Biochemist: The target is a DUF6922 domain-containing protein from Capnocytophaga.

Target sequence: MNNTDLDKEFKAHIHPRVFWDCRFEELDIEKDKIFIIGRVLMRGTDKEIRFIEDNFSLQEIKEAVERSTEVDDICVNYYTKLYLYESRRKQSSRSTFPAGASLQLMPNCK

Starting binder: SEEEFKKALKEVEEYLEEVERARDEGRYDYTYREVAKKVKEILERYPQEIQERIFEVLEENGSVFKKQIMYYVLLN

Modelled complex:
Amino acid sequence: MNNTDLDKEFKAHIHPRVFWDCRFEELDIEKDKIFIIGRVLMRGTDKEIRFIEDNFSLQEIKEAVERSTEVDDICVNYYTKLYLYESRRKQSSRSTFPAGASLQLMPNCK
Amino acid sequence: SEEEFKKALKEVEEYLEEVERARDEGRYDYTYREVAKKVKEILERYPQEIQERIFEVLEENGSVFKKQIMYYVLLN
């Protein structure tokens, strides 16, 4: 998906109320990436947060939450550890699990 | 016991859903740490096996907010 298409998807899926302090129409998903990701993760509904997860890699999200001034430490911790776990799983070449298999992202579940 | 699991899950979910509803309405009266502390207090009244089952349920079916809190409480 090119940047123009992603920007259209962003504006279609994220409610402008999340960016009350900005001119929403002037936001650009590529130019304002760090700010947009951080704000949606902290202020968005679950559906809007999942839009972020669906359209950015865990590496991109991790880098954004590390650089954003908007993001709570618990949120940073969550995406940092998801990134590390995902990197390890790519080495295993076992990639397809039912939703319950996501518990292996969180080793302490056992 | 299954009854104990259902009780514990209900307590955790009712609290997290209350917080999440407030957030969706634009009320951010709760910090993530305050929420995590309350969830930890609830879970500590139950055996580790039940705590792990609750995490499994929320990881499979929970909102991202719930998963962030549970991950912190059980893994940190």

Structural biologist: All structures and binding effects discussed here are computed predictions, not experimental findings.

Biochemist: The first round changes the binder's arginine 33 to glutamate and glutamine 68 to arginine. What happens?

Structural biologist: Predicted binding is far weaker. In the starting binder, Arg33 forms a salt bridge with target Asp73, and Gln68 rests against target Cys75 and Tyr78. The variant cannot be placed reliably. Repulsion from Asp73 or a buried charge at position 68 could be responsible, but the two effects cannot be separated.

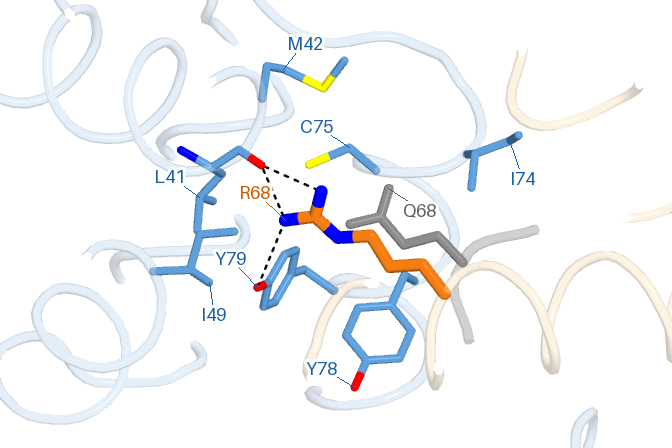
Glutamine 68 to arginine near target Cys75, Tyr78 and Tyr79, with the old side chain gray, the new one orange and target residues blue. Only one of the repeated predictions is pictured each time, with dashes for its possible hydrogen bonds; the text goes by what most predictions agree on, which may be fewer bonds.

Biochemist: Back on the starting binder, what about serine 63 to methionine?

Structural biologist: It scores far below the start. Ser63 sits in a loop against target Asp46, and with methionine there is no dependable binding geometry. A long, nonpolar side chain probably fits poorly beside that carboxylate.

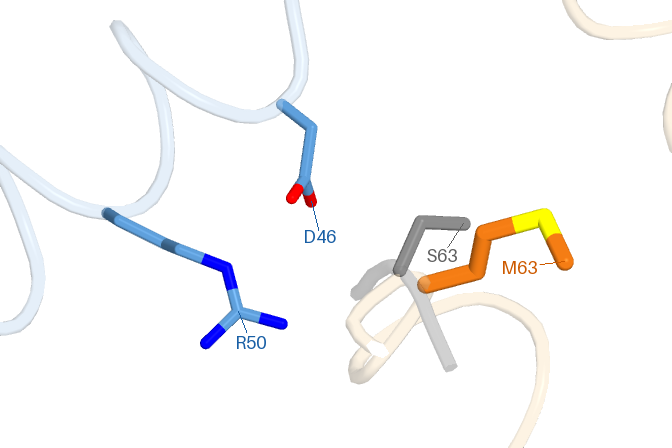
Serine 63 to methionine, overlaid on the earlier pose, with target Asp46 and Arg50.

Biochemist: And lysine 67 to tryptophan?

Structural biologist: Predicted binding is much weaker than at the start. Lys67, in the binder's fourth helix, leans on target Tyr78 near the positive charge of target Arg50. Tryptophan removes that pairing of like charges, yet leaves the binder's placement uncertain. Its rigid rings may be too bulky here.

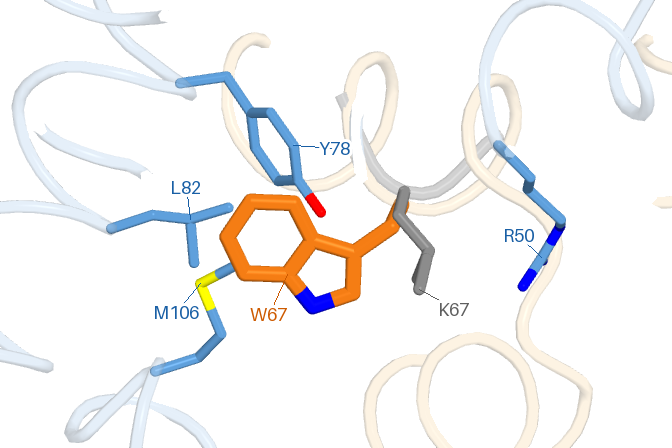
Lysine 67 to tryptophan, overlaid on the earlier pose, with target Arg50 and Tyr78.

Biochemist: How does glutamine 68 to methionine fare together with leucine 75 to phenylalanine?

Structural biologist: The pair scores above the start and becomes the best design so far. Both sit in the fourth helix. Met68 keeps glutamine's contacts with target Cys75 and Tyr78 and also reaches Tyr79, a largely nonpolar patch that plausibly suits methionine. Phe75 touches target Met106, as leucine does, and adds Lys81. This round alone cannot tell us which substitution helps.

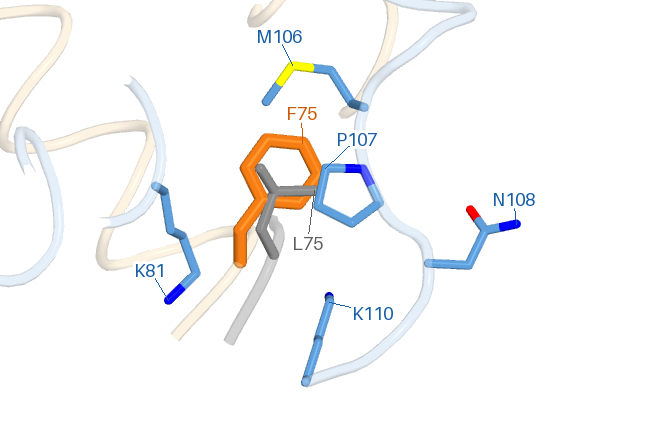
Leucine 75 to phenylalanine, with target Lys81 and Met106.

Biochemist: With those two carried forward, what does arginine 23 to histidine do?

Structural biologist: Predicted binding hardly changes, so arginine stays. In the first helix, Arg23 hydrogen-bonds to the backbone of target Met42. Histidine instead bonds to the backbone of target Gly44 and lies against Arg43, apparently an even trade.

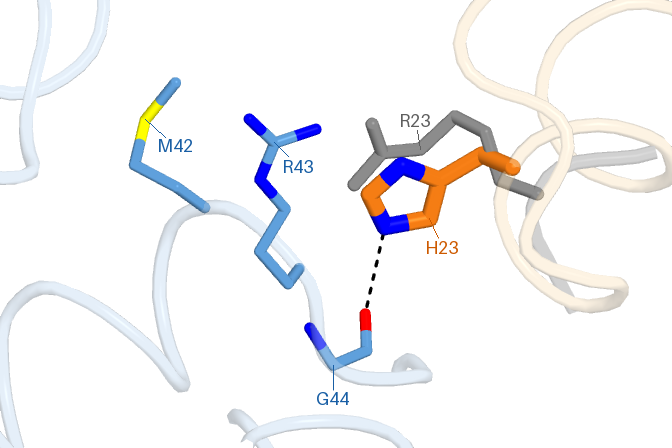
Arginine 23 to histidine, with target Met42, Arg43 and Gly44.

Biochemist: What about its neighbor, aspartate 24 to glutamate?

Structural biologist: That scores below the best design so far and is dropped. Either side chain rests on target Thr45. Binder Arg23 gains a hydrogen bond to the backbone of target Gly44, and binder Glu20 is no longer near the like charge of target Asp46. Both look favorable, so the contacts do not explain the decline.

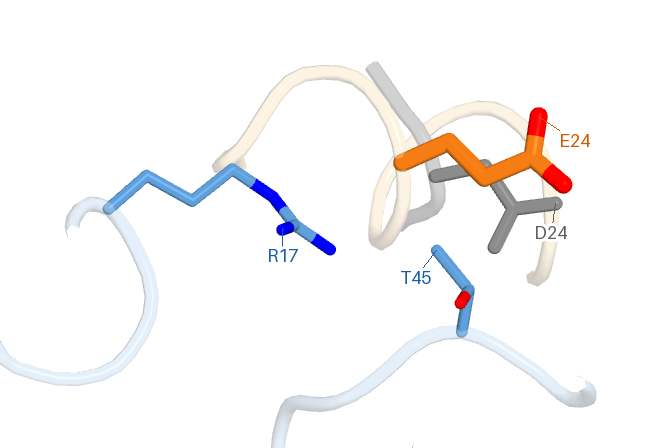
Aspartate 24 to glutamate, with target Arg17 and Thr45.

Biochemist: And glutamate 56 to aspartate with tyrosine 71 to phenylalanine?

Structural biologist: They score about level with the best design so far, and neither is kept. In the third helix, Glu56 lies against target Leu103, which aspartate only grazes. In the fourth, Phe71 retains tyrosine's contacts with target Tyr78 and Met106 but loses Lys81 and a backbone hydrogen bond to Asn77. Binder Phe75 picks up target Leu103. The hydroxyl at 71 seems dispensable in this setting.

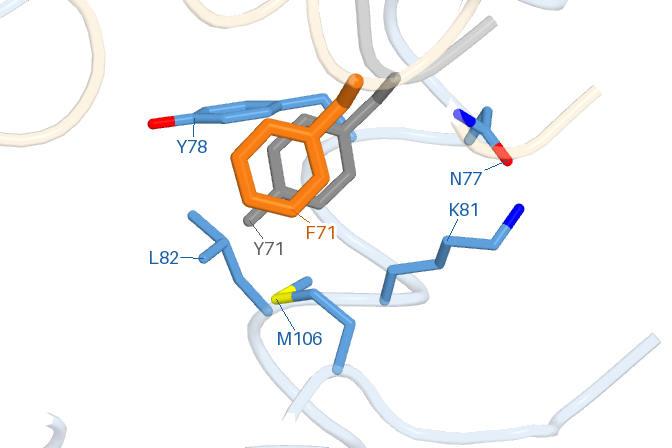
Tyrosine 71 to phenylalanine, with target Asn77, Tyr78, Lys81 and Met106.

Biochemist: What comes of glycine 62 to aspartate?

Structural biologist: Predicted binding is far weaker, so glycine remains. The loop's backbone still hydrogen-bonds to target Arg50, but aspartate gains no salt bridge with it, and the binder shifts. The loop may need a backbone shape that glycine adopts more easily.

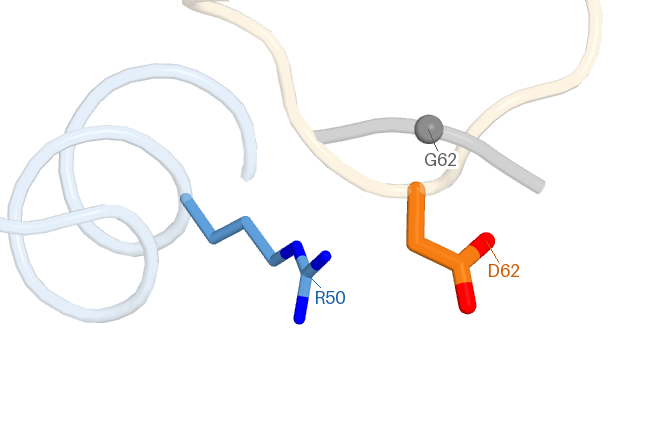
Glycine 62 to aspartate, with target Arg50.

Biochemist: How about tyrosine 72 to methionine?

Structural biologist: It scores below the best design so far. Tyr72, in the fourth helix, sits against target Ile74. Methionine keeps that contact and adds target Asp73 and Asn77, while binder Met68 also reaches Ile74. Touching more residues need not mean fitting better, and the flat ring may simply cover Ile74 more effectively.

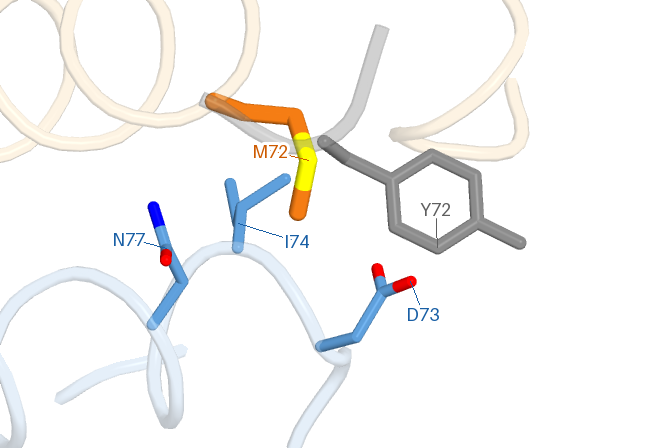
Tyrosine 72 to methionine, with target Asp73, Ile74 and Asn77.

Biochemist: The next round takes tyrosine 28 to arginine. What is the result?

Structural biologist: Predicted binding is about the same, and tyrosine is retained. From its loop, Tyr28 lies along target Arg43 and hydrogen-bonds to its backbone. Arginine gives up both and puts a positive charge near Arg43. The binder shifts, and its Arg23 gains a bond to the backbone of target Gly44, but the contacts do not clearly explain the tolerance.

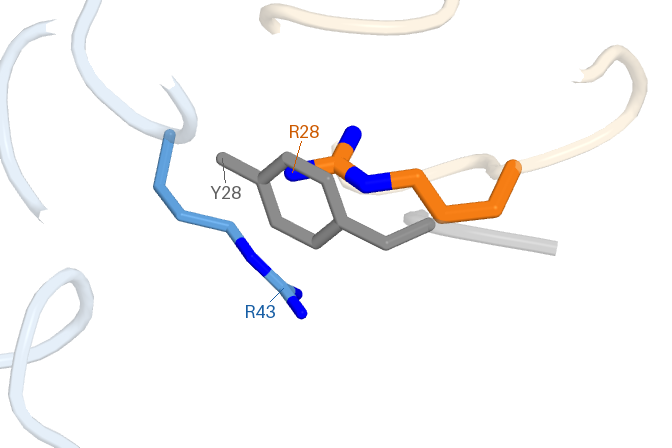
Tyrosine 28 to arginine, with target Arg43.

Biochemist: What about phenylalanine 75 to leucine, the starting residue?

Structural biologist: Predicted binding is stronger, making this the best design so far. Leucine loses phenylalanine's contact with target Met106 but stays against Lys81 and adds a backbone hydrogen bond to it. Binder Tyr71 also reaches target Leu82, so perhaps the smaller residue lets the helix settle better. Met68 is now the only difference from the start, which credits it with the earlier gain.

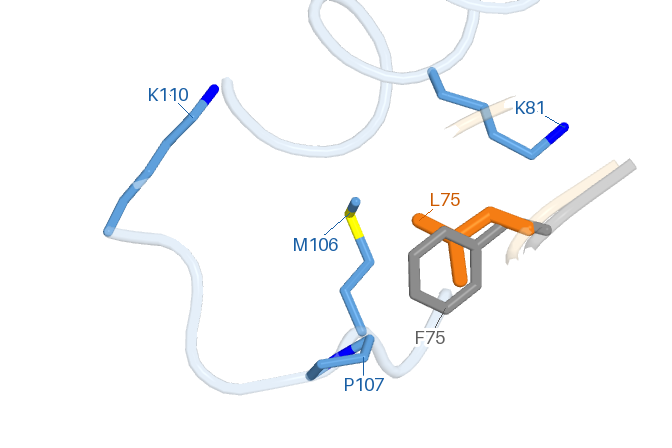
Phenylalanine 75 to leucine, with target Lys81 and Met106.

Biochemist: Building on that, what does tyrosine 32 to asparagine do?

Structural biologist: It scores above the best design so far and is carried forward. Tyr32, in the second helix, touches target Met42, Asp72 and Ile74. Asparagine lets go of Met42, keeps the other two and hydrogen-bonds to Asp72. The binder shifts, bringing its Leu75 against target Met106. A compact amide donating a hydrogen bond probably suits that carboxylate better than a bulky ring.

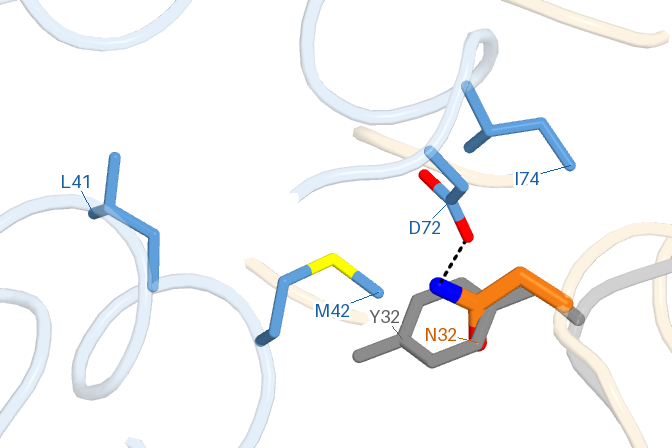
Tyrosine 32 to asparagine, with target Met42, Asp72 and Ile74.

Biochemist: And aspartate 24 to methionine with arginine 33 to leucine?

Structural biologist: Together they make predicted binding much weaker. Met24 still rests on target Thr45, but Leu33 loses arginine's salt bridge to target Asp73 and most of its contact with Ile74. Binder Arg23 and Met68 also lose target Met42 and Tyr79, respectively. The salt bridge is a reasonable suspect, though position 24 may contribute too.

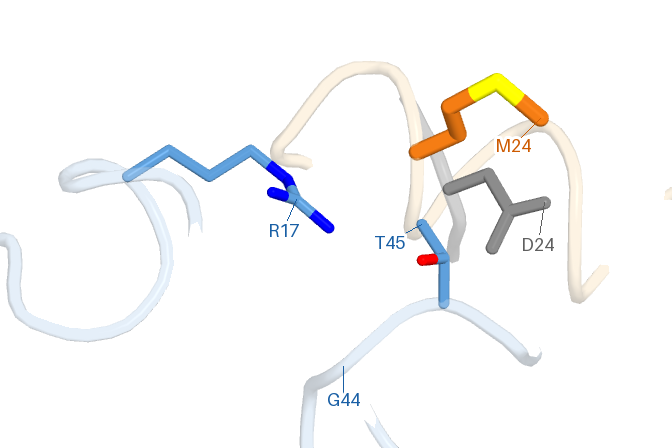
Aspartate 24 to methionine, with target Arg17, Gly44 and Thr45.

Biochemist: What about aspartate 24 to glutamine with tyrosine 71 to isoleucine?

Structural biologist: This pair scores far below the best design so far. Gln24 only brushes target Thr45, where aspartate makes steady contact. Ile71 keeps target Tyr78 but lacks tyrosine's reach to Lys81 and Leu82. The binder moves, and its Tyr28 and Asn32 lose their hydrogen bonds to the target. A short, branched residue may replace the ring poorly, but either substitution could be at fault.

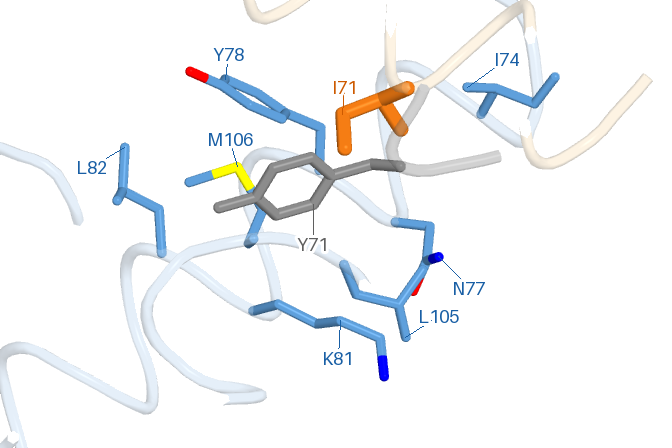
Tyrosine 71 to isoleucine, with target Tyr78, Lys81 and Leu82.

Biochemist: And aspartate 24 to alanine with leucine 74 to histidine?

Structural biologist: Predicted binding is again far weaker. Ala24 loses most of the contact with target Thr45. In the fourth helix, Leu74 only skims target Asn108 through Lys110, and histidine finds no lasting partner. The binder shifts, breaking the hydrogen bonds from its Arg23 and Tyr28 to the target backbone. Those losses lie near position 24, which hints at a cause without isolating it.

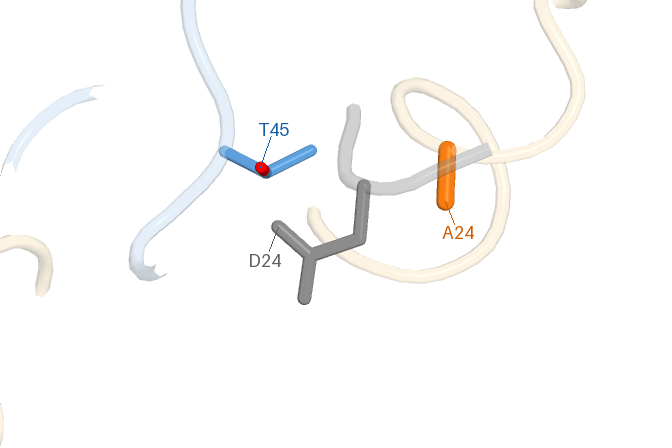
Aspartate 24 to alanine beside target Thr45, with the old binder overlaid on the new pose.

Biochemist: How does asparagine 32 to proline compare?

Structural biologist: It scores below the best design so far, so asparagine stays. Proline still touches target Ile74 but loses Asp72, hydrogen bond included. New contacts from binder Phe55 and Glu59 to target Leu105 and Pro107 evidently do not compensate. That fits a preference for a hydrogen-bond donor, although proline may also disturb the helix.

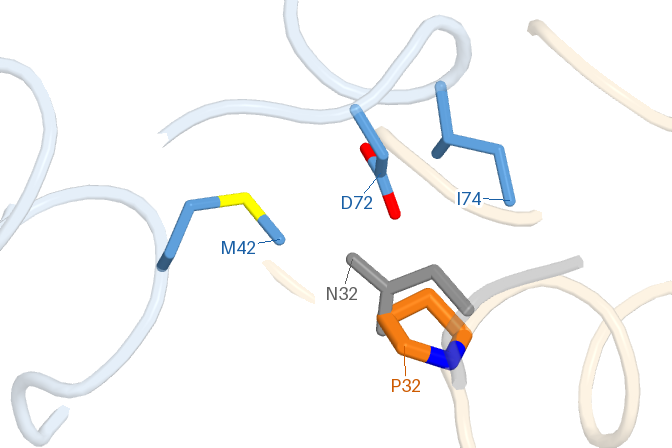
Asparagine 32 to proline, with target Met42, Asp72 and Ile74.

Biochemist: What does serine 63 to leucine give?

Structural biologist: Much weaker predicted binding. Leucine lies against target Asp46 as serine does, but the binder is displaced. Its Arg23 and Asp24 lose target Met42 and Thr45, while its Glu20 moves onto Thr45 and Asp46. Taken with the methionine result, this suggests the loop needs a small or polar residue here.

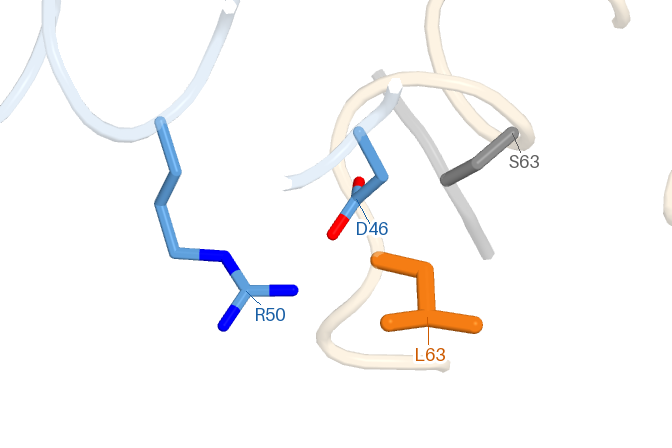
Serine 63 to leucine, with target Asp46 and Arg50.

Biochemist: And glutamate 52 to aspartate?

Structural biologist: Predicted binding is essentially unchanged, and glutamate stays. Shortening this third-helix side chain removes its contact with target Leu103. Binder Leu75 also loses target Met106, while binder Tyr28 gains a hydrogen bond to target Arg17. These changes may be minor or may cancel out.

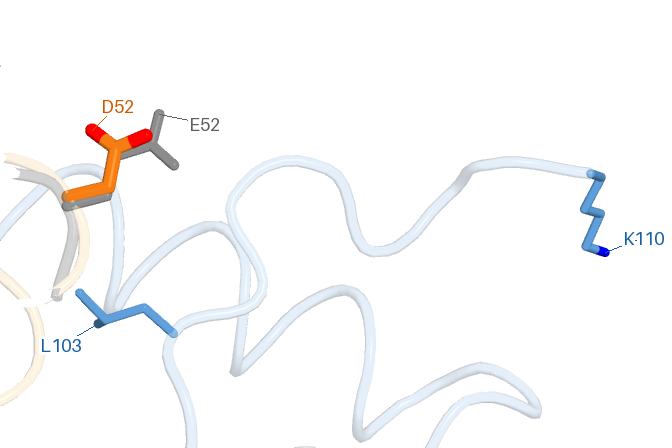
Glutamate 52 to aspartate, with target Leu103 and Lys110.

Biochemist: What about tyrosine 28 to asparagine with alanine 36 to asparagine?

Structural biologist: The variant scores far below the best design so far. Asn28 loses tyrosine's hold on target Arg43, while position 36, in the second helix, has no consistent target partner before or after. The binder shifts, losing the salt bridge from its Arg33 to target Asp73 and the backbone bond from its Leu75 to target Lys81. Since position 28 tolerates arginine, Asn36 may be disturbing the binder's own fold, but the pair leaves that open.

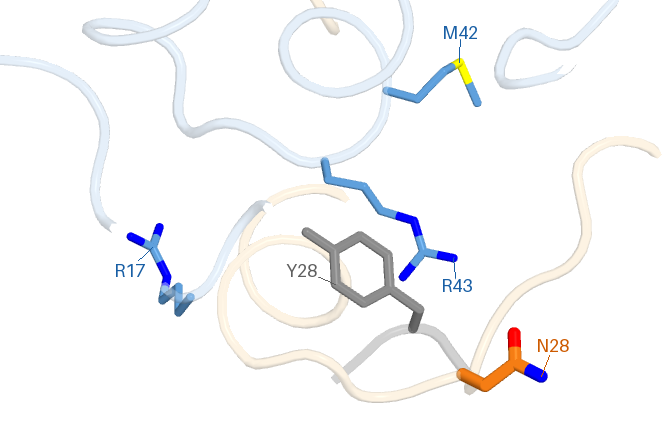
Tyrosine 28 to asparagine, with target Arg17, Met42 and Arg43.

Biochemist: Which design is best overall?

Structural biologist: The one carrying glutamine 68 to methionine and tyrosine 32 to asparagine. It scores far above the start, and its interface is predicted with confidence.

Final binder: SEEEFKKALKEVEEYLEEVERARDEGRYDYTNREVAKKVKEILERYPQEIQERIFEVLEENGSVFKKMIMYYVLLN

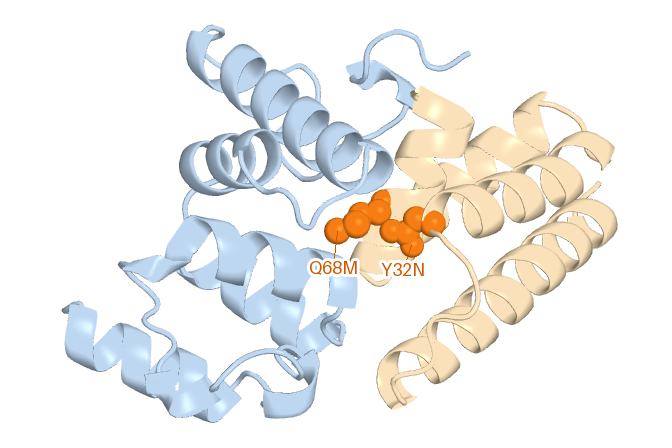
The whole final complex, with the target pale blue, the binder pale orange and the substituted Asn32 and Met68 side chains as orange spheres.

Biochemist: So what does this target want from a binder?

Structural biologist: The predictions favor a largely nonpolar fourth helix laid against the target's surface from Ile74 to Leu82. On the binder, that means methionine at 68, reaching target Cys75, Tyr78 and Tyr79, with tyrosine over methionine at 72, leucine over phenylalanine at 75, and probably an aromatic ring at 71. Binder Val64 also contacts this region, though no alternative is tried.

Opposite the target's acidic Asp72 and Asp73, they favor a compact hydrogen-bond donor, asparagine, at binder position 32. Arginine at 33 looks worth keeping, although that rests on paired substitutions. Elsewhere on the binder, aspartate is preferred to glutamate at 24, while 23, 28 and 52 each accept a replacement without gain.

The predictions argue against aspartate in place of binder Gly62, large nonpolar residues in place of Ser63, and tryptophan in place of Lys67. This stretch faces target Asp46 and Arg50, and every larger side chain tried there makes predicted binding far weaker.